Tuning a Helical Minibinder Against a Clostridium Protein

The target is a Clostridium protein of the undecaprenyl diphosphate synthase family, possibly just one domain of it. The site is a largely helical surface with adjoining loops, faced by the two helices of a 64-residue minibinder.

Target sequence: MLNIPSHVGIVIDNCLEEINLKEKLLRNIFKVYDICSNIGINEVTFYGINNFYDEIAYGLILKGAKLLVVGNTESAYFPNELLQFAQGRTKGDGVKVNVLVNYSIIWDIDNKISSYNYKNNYNDERFEFVSSLDLIVVWNGKKELKRFLPLQTIKSNYYIEKQSFMNFEPLHIYNAIRYKCCKNIKYEANKA

Starting binder: GMTLEEVWDEIQKVLRRILFYFDKVRADRRRGDRDGERRDLRVLRRLARELRKLIREMDRLERQ

Backbone model:
């Protein structure tokens, strides 16, 4: 009776750019991908990645991820090395992965509205390629109240992990999934 | 003034309306209803302005 979520969001706490944390961050991101792939999750979204973009993007692609970078590419703050991944989802046989970079909810909504004003070469298909999120796992505190993908998160369940993402263990994902399943059973019983 | 939770609830309401009108614009476009499409896009722009105001208010309350 464990219902595996189709799309899981991962909200990473503020990670410092120290070299001794790089390998741990990369390992933990790739562990999340591997867990999701192994248990049949179809789509994973990362919010809060702010460094090591090449290593993260290419590592995910090597695992077969169908990668899309979502964010404001017209800002000077957008990392140039990710532009190729923001123009369309990469090919692969693995899990769909979305990485939010230079993202804001206002940019997202304004961008979607603007695309309907112009000829639609690129915008409806990006929405259609990012599915609704079933479960959002948030590491380290209240900053997880920041919103993302507003059209895809309206019905999402949130699970709060108090520790930093640097202390990630696979059990954190399994606990979040179990929590979501127990909450759904309780909700259905209360509807009677 | 509104609490942080009340502002978040209003944001959720506005987002649901934005979702509804995105679907409506798609339907208008499929039917070739260009007047309906323009009307519904204007509603989306008004909702986006309201959303922007609510997000600013939420940011202000979080700093307190």
């Amino acid at each position: 009776m464990l219902n595996i979520p189709s799309h899981v969001g991962i909200v990473i706490d503020n990670c410092l750019e120290e070299i001794n944390l790089k390998e741990k961050l990369l390992r933990n991101i790739f562990k999340v991908y591997d867990i999701c792939s192994n248990i049949g999750i179809n789509e994973v979204t990362f919010y809060g990645i702010n460094n090591f973009y090449d290593e993260i993007a290419y590592g995910l692609i090597l695992k077969g991820a169908k990668l899309l970078v979502v964010g404001n590419t017209e800002s000077a703050y957008f990392p140039n090395e990710l532009l190729q991944f923001a123009q369309g989802r990469t090919k692969g046989d693995g899990v769909k992965v979305n990485v939010l970079v230079n993202y804001s909810i206002i940019w997202d909504i304004d961008n979607k509205i603007s695309s309907y004003n112009y000829k639609n070469n690129y915008n409806d298909e990006r929405f259609e390629f990012v599915s609704s999120l079933d479960l959002i796992v948030v590491w380290n505190g209240k900053k997880e109240l920041k919103r993302f993908l507003p059209l895809q998160t309206i019905k999402s369940n949130y699970y709060i992990e108090k520790q930093s993402f640097m202390n990630f263990e696979p059990l954190h994902i399994y606990n979040a999934i179990r929590y979501k399943c127990c909450k759904n059973i309780k909700y259905e019983a209360n509807k009677a | 003034g509104m609490t942080l939770e009340e502002v978040w609830d209003e944001i959720q309401k506005v987002l649901r309306r934005i979702l509804f009108y995105f679907d409506k614009v798609r339907a208008d476009r499929r039917r070739g209803d260009r007047d309906g499409e323009r009307r519904d896009l204007r509603v989306l722009r008004r909702l986006a302005r309201e959303l922007r105001k609510l997000i600013r208010e939420m940011d202000r309350l979080e700093r307190q």

Nothing here is assayed: every structure and every effect on binding is a model's prediction. Residues numbered above 100 are the target's, and the rest are the binder's. Each variant is made from the running best and compared with it.

The first variant changes Leu15 to Arg and Arg26 to Asp, both in helix 1. Leu15 rests against the target's Pro150, and Arg26 against Tyr116. For binding to the target, the pair is predicted to be beneficial, and it becomes the running best. The binder shifts, with Arg15 hydrogen bonding to Thr153 and the Pro150 backbone, and Asp26 to Tyr116. These bonds may outweigh a lost one from Arg45 to Asn117, but neither mutation can be credited alone.

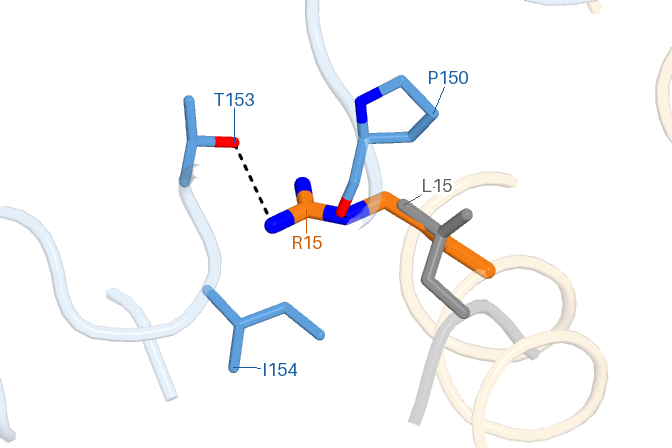
Leu15 to Arg near Pro150, Thr153 and Ile154, with the old side chain gray, the new one orange and target residues blue. Throughout, dashed lines are the polar contacts of just the one model drawn; a bond that most other predictions lack is treated as absent in the text.

Next come Leu19 to Ile in helix 1 and Asp59 to Asn in helix 2. Leu19 touches Leu151 and Ile154, while Asp59 forms a salt bridge with Arg147. The modelled interaction keeps about the strength of the running best, which stays in place. Ile19 meets the same hydrophobic partners and Asn59 hydrogen bonds to Arg147, so the charge at 59 seems dispensable.

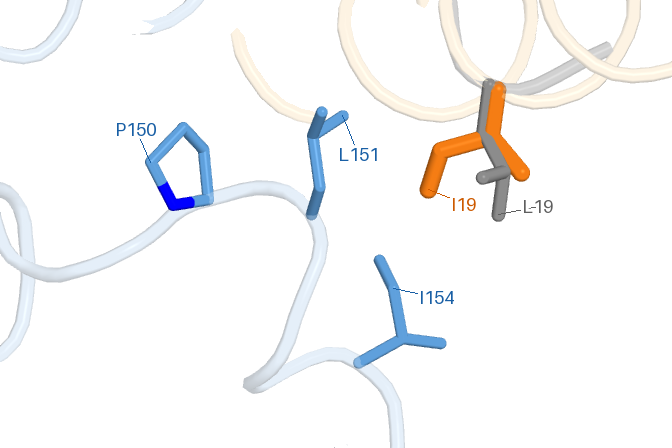
Leu19 to Ile beside Pro150, Leu151 and Ile154.

Arg15 to Gln is paired with Arg29 to Ala. Arg15 bonds to Pro150 and Thr153, and Arg29, farther along helix 1, lies against Tyr116 and bonds to its backbone. The variant brings a large loss of predicted affinity and is dropped. The model cannot place this binder reliably, so the idea that two anchors have been removed is only an inference.

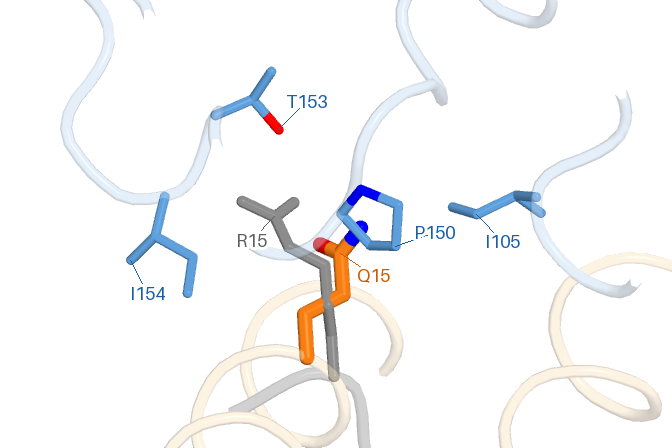
Arg15 to Gln with Ile105, Pro150, Thr153 and Ile154.

The next mutations are Trp8 to Asp and Leu19 to Val. Trp8, early in helix 1, leans on Lys146, and Leu19 on Leu151 and Ile154. Predicted affinity improves over the running best, and both are carried forward. Val19 keeps the same partners, while Asp8 finds no lasting contact. An acid may suit the neighborhood of Lys146 and Arg147, but the contacts do not explain the gain.

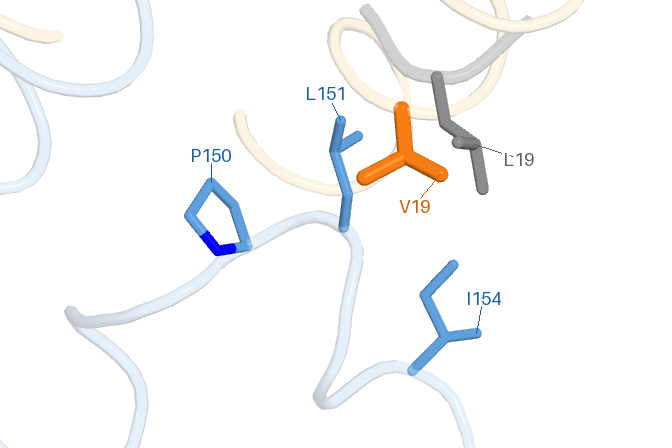
Leu19 to Val beside Pro150, Leu151 and Ile154.

Ile11 to Trp and Ile55 to Trp put a large ring on each helix. Ile11 has no consistent target partner, and Ile55 touches Ile106. Binding is predicted to weaken relative to the running best. Both rings reach Ile105 and Arg147, yet the binder's Phe22 leaves Ile109 and its Leu51 leaves Ile106. The added bulk probably disturbs existing packing, so more contact need not mean a better fit.

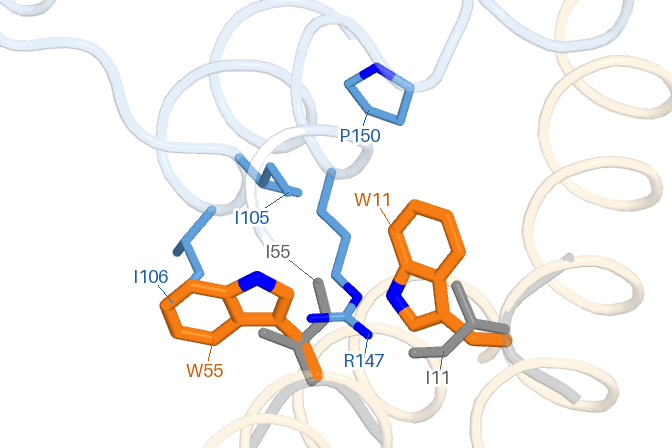
Ile55 to Trp and Ile11 to Trp near Ile105, Ile106 and Arg147, with the old binder laid onto the new pose.

In helix 2, Glu37 to Met accompanies Ala48 to Arg. Glu37 only grazes Tyr116, and Ala48 sits at the fringe of Ile106, Ile109, Asp110 and Ile113. With these mutations, the binder is expected to bind much as before, and neither is kept. Met37 settles against Tyr116 and Arg48 forms a salt bridge with Asp110, but Arg29 loses its backbone hydrogen bond. The effects may cancel.

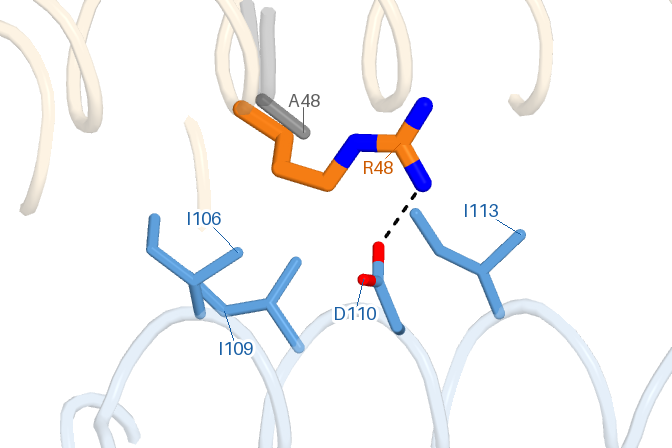
Ala48 to Arg among Ile106, Ile109, Asp110 and Ile113.

Another variant combines Gln12 to Arg in helix 1 with Arg45 to Tyr in helix 2. Gln12 contacts Lys146, and Arg45 just brushes Ile113. The pair is predicted to be harmful to binding. Arg12 has no stable partner, and Tyr45 remains as marginal as its predecessor. Repulsion between Arg12 and the positively charged loop bearing Lys146 and Arg147 is a plausible cause.

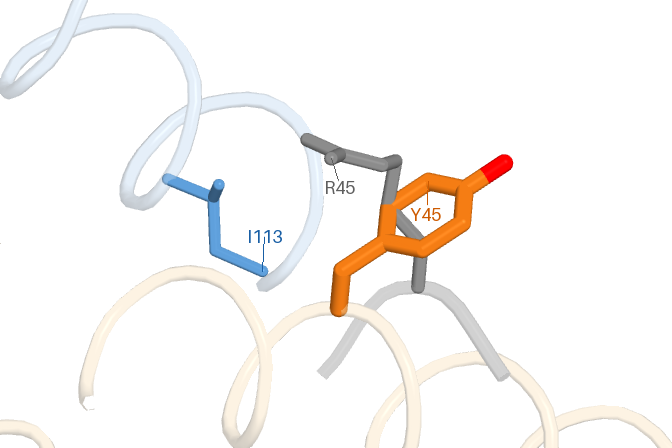
Arg45 to Tyr near Ile113.

Arg29 to Lys and Arg52 to Lys both preserve charge. Arg29 lies on Tyr116 and bonds to its backbone; Arg52, in helix 2, touches Ile106 and pairs with Asp110. The modelled interaction loses much of its strength against the running best. Lys52 keeps the salt bridge, but Lys29 lacks the backbone bond, and Phe22 and Leu51 slip off Ile109 and Ile106. Lysine may be a poor substitute for arginine's flat, hydrogen-bonding tip at 29.

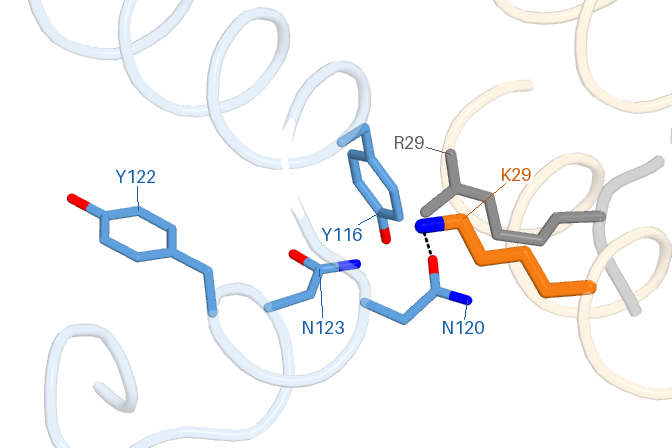
Arg29 to Lys near Tyr116, Asn120, Tyr122 and Asn123.

Arg29 to Lys is then combined with Ile18 to Tyr. Arg29 holds Tyr116, and Ile18, in the middle of helix 1, meets Ile109. The result is a loss of predicted affinity. The binder moves: Tyr18 lands on Leu151, Lys29 bonds to the Lys119 backbone, Phe22 leaves Ile109 and Ile113, and Asp26 loses its bond to Tyr116. The new contacts apparently cannot make up for this unseating.

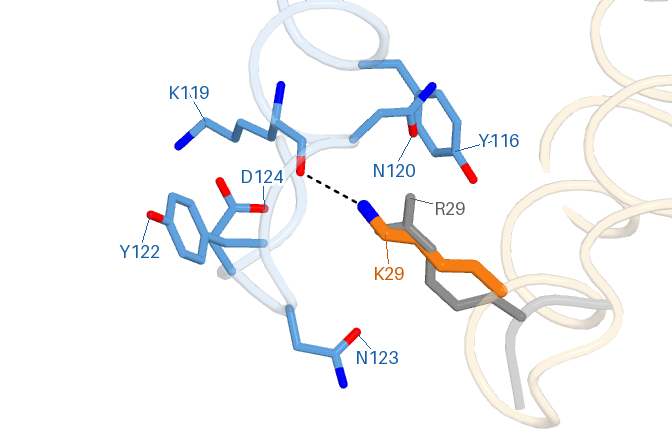
Arg29 to Lys near Tyr116, Lys119 and Asn120, with the old binder laid onto the new pose.

Glu37 to Arg and Ala48 to Phe revisit the light contacts at Tyr116 and around Ile109 and Ile113. Predicted affinity is greatly diminished versus the running best. In a shifted pose, Arg37 reaches Asn121 and Phe48 spreads over Ile109, Lys112, Ile113, Tyr116 and Leu151. This is the patch that Phe22 occupies, and Phe22 loses Ile109 and Lys112, suggesting that the rings compete for the same space.

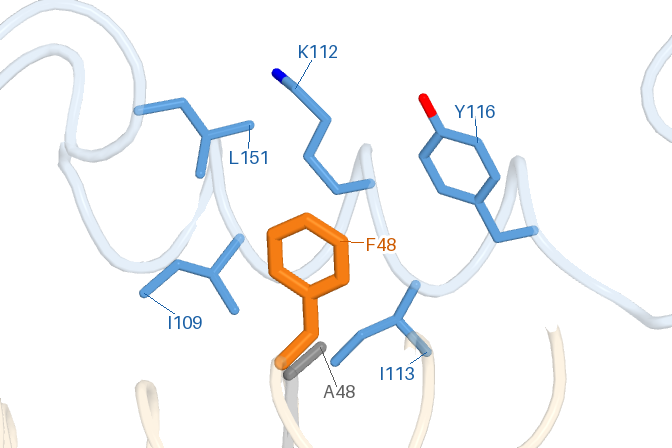
Ala48 to Phe among Ile109, Lys112, Ile113, Tyr116 and Leu151, with the old binder laid onto the new pose.

Gln12 to Met comes with Arg15 to Leu, the starting residue there. Gln12 touches Lys146, and Arg15 by now only rests on Pro150. Binding is predicted to improve, making this the running best. Met12 and Leu15 both lie against Arg147, Leu15 also reaches Ile105, and Asp8 gains a salt bridge with Arg147. The nonpolar pair probably covers that arginine's hydrocarbon stem while Asp8 meets its charge. Which residue suits position 15 seems to depend on its neighbors.

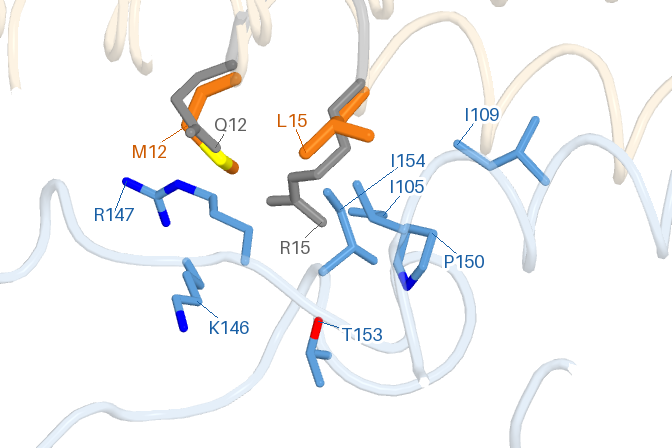
Arg15 to Leu and Gln12 to Met near Ile105, Lys146, Arg147 and Pro150.

Glu37 to Met is now paired with Arg52 to Lys. Glu37 skims Tyr116, while Arg52 contacts Ile106 and Asp110. The binder is expected to bind about as avidly as before, so the running best stands. Met37 again touches Tyr116 as Arg29 loses its backbone bond, and Lys52 keeps Ile106 without the salt bridge. This tolerance points toward Lys29 as the main problem in the earlier double lysine variant, although the backgrounds differ.

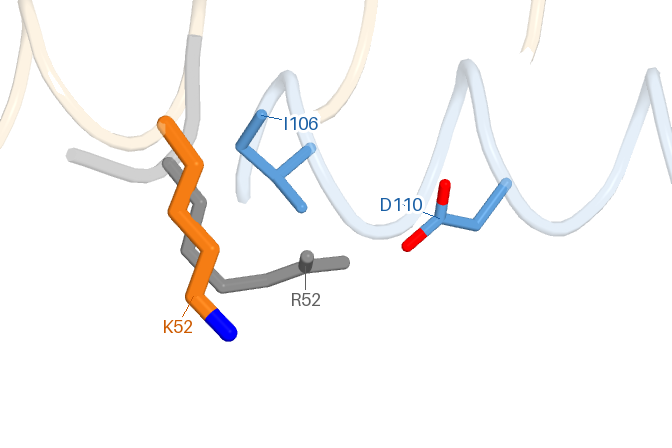
Arg52 to Lys beside Ile106 and Asp110.

Arg29 to Asp and Leu41 to Tyr alter residues that meet Tyr116 from helix 1 and helix 2, respectively. The pair is predicted to be very harmful to binding. Tyr41 keeps Tyr116 and bonds to the Asn117 backbone, but Asp29 makes no lasting contact and Phe22 comes off Ile109. Aspartate is probably too short to cover Tyr116, and it cannot donate a hydrogen bond to a backbone carbonyl.

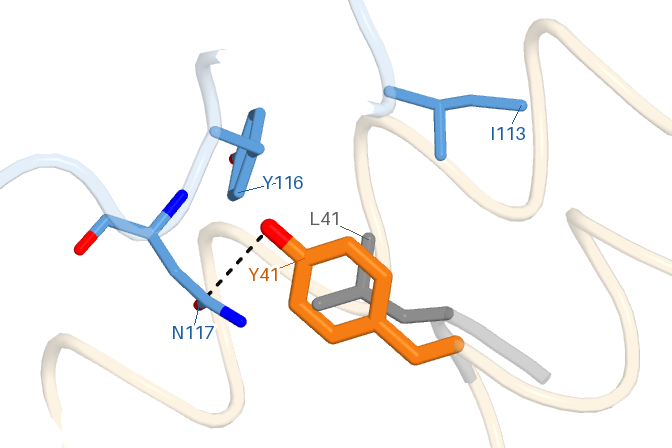
Leu41 to Tyr near Ile113, Tyr116 and Asn117.

Phe22 to Tyr is tried with Glu37 to Arg. Phe22 nestles among Ile109, Lys112, Ile113, Tyr116 and Leu151, whereas Glu37 hardly reaches Tyr116. The modelled interaction loses a great deal of strength. Tyr22 gives up both isoleucines, and Arg37 bonds to the Tyr116 backbone while Arg29 and Asp26 lose their hold on that residue. A hydroxyl may be unwelcome in this greasy pocket, though Arg37, present in another large loss, could share the blame.

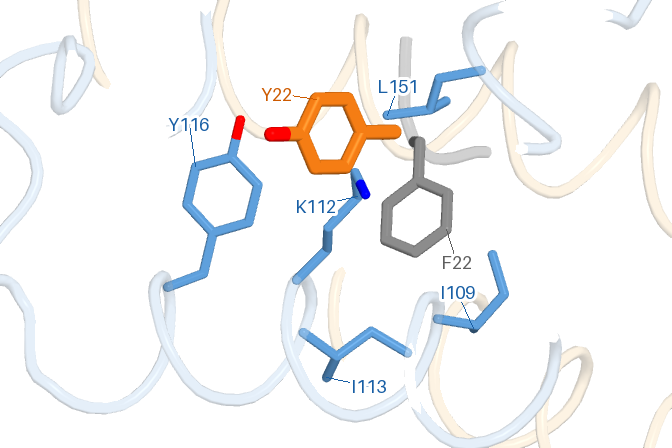
Phe22 to Tyr among Ile109, Lys112, Ile113, Tyr116 and Leu151.

Arg29 to Ser and Ile55 to Asp replace residues that contact Tyr116 and Ile106, respectively. The variant shows a loss of predicted affinity and is set aside. Ser29 has no regular partner, and Asp55 only grazes Ile106. Serine likely lacks the reach, and a charged group is a poor match for isoleucine.

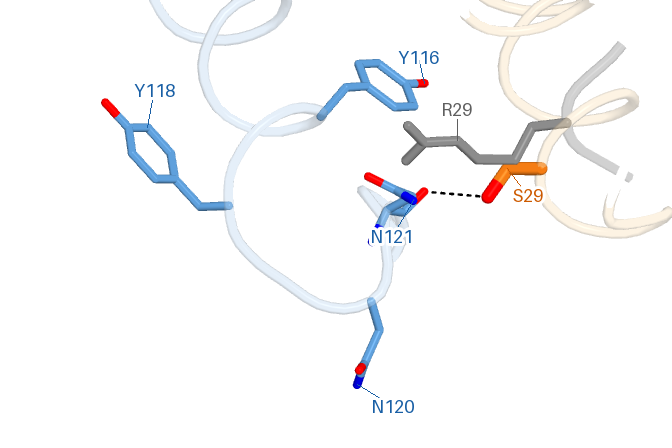
Arg29 to Ser near Tyr116, Tyr118, Asn120 and Asn121.

The overall best is the variant that introduced Met12 and restored Leu15. It differs from the start by Trp8 to Asp, Gln12 to Met, Leu19 to Val and Arg26 to Asp, and is predicted to bind far better, with a confidently modelled interface.

Final binder: GMTLEEVDDEIMKVLRRIVFYFDKVDADRRRGDRDGERRDLRVLRRLARELRKLIREMDRLERQ

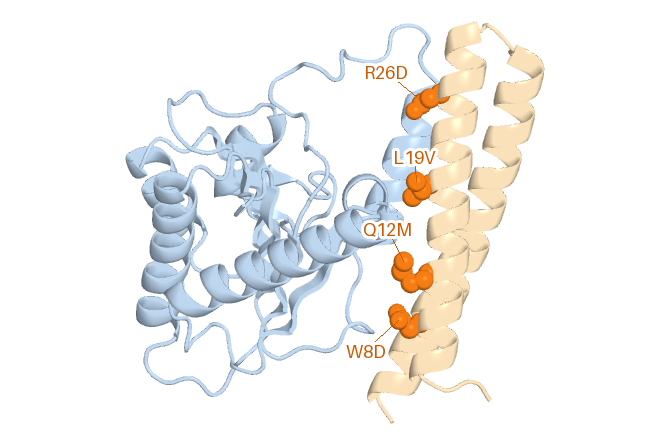
The whole final complex, with the target pale blue, the binder pale orange and side chains that differ from the start as orange spheres.

The predictions favor a binder centered on Phe22, with modest aliphatic side chains around it: Ile18 on the target's Ile109, Val19 on Pro150, Leu151 and Ile154, Leu44 on Ile113, and Leu51 and Ile55 on Ile106. At one end, they favor surrounding Tyr116 with Val25, Leu41, a hydrogen-bonding Asp26 and Arg29. Every variant replacing Arg29 fares worse, though each carries a second mutation, and its backbone bond alone seems expendable when Met37 is present. At the other end, they favor an acid at 8 and nonpolar residues at 12 and 15 around Arg147. The salt bridges from 52 and 59 appear less important.

The predictions disfavor variants with large rings at 11, 18, 48 or 55, tyrosine at 22, arginine at 12 or 37, or an acid at 55, although none of these is tested alone. The most consistent warning sign is Phe22 losing contact with Ile109, which accompanies weaker predicted binding every time.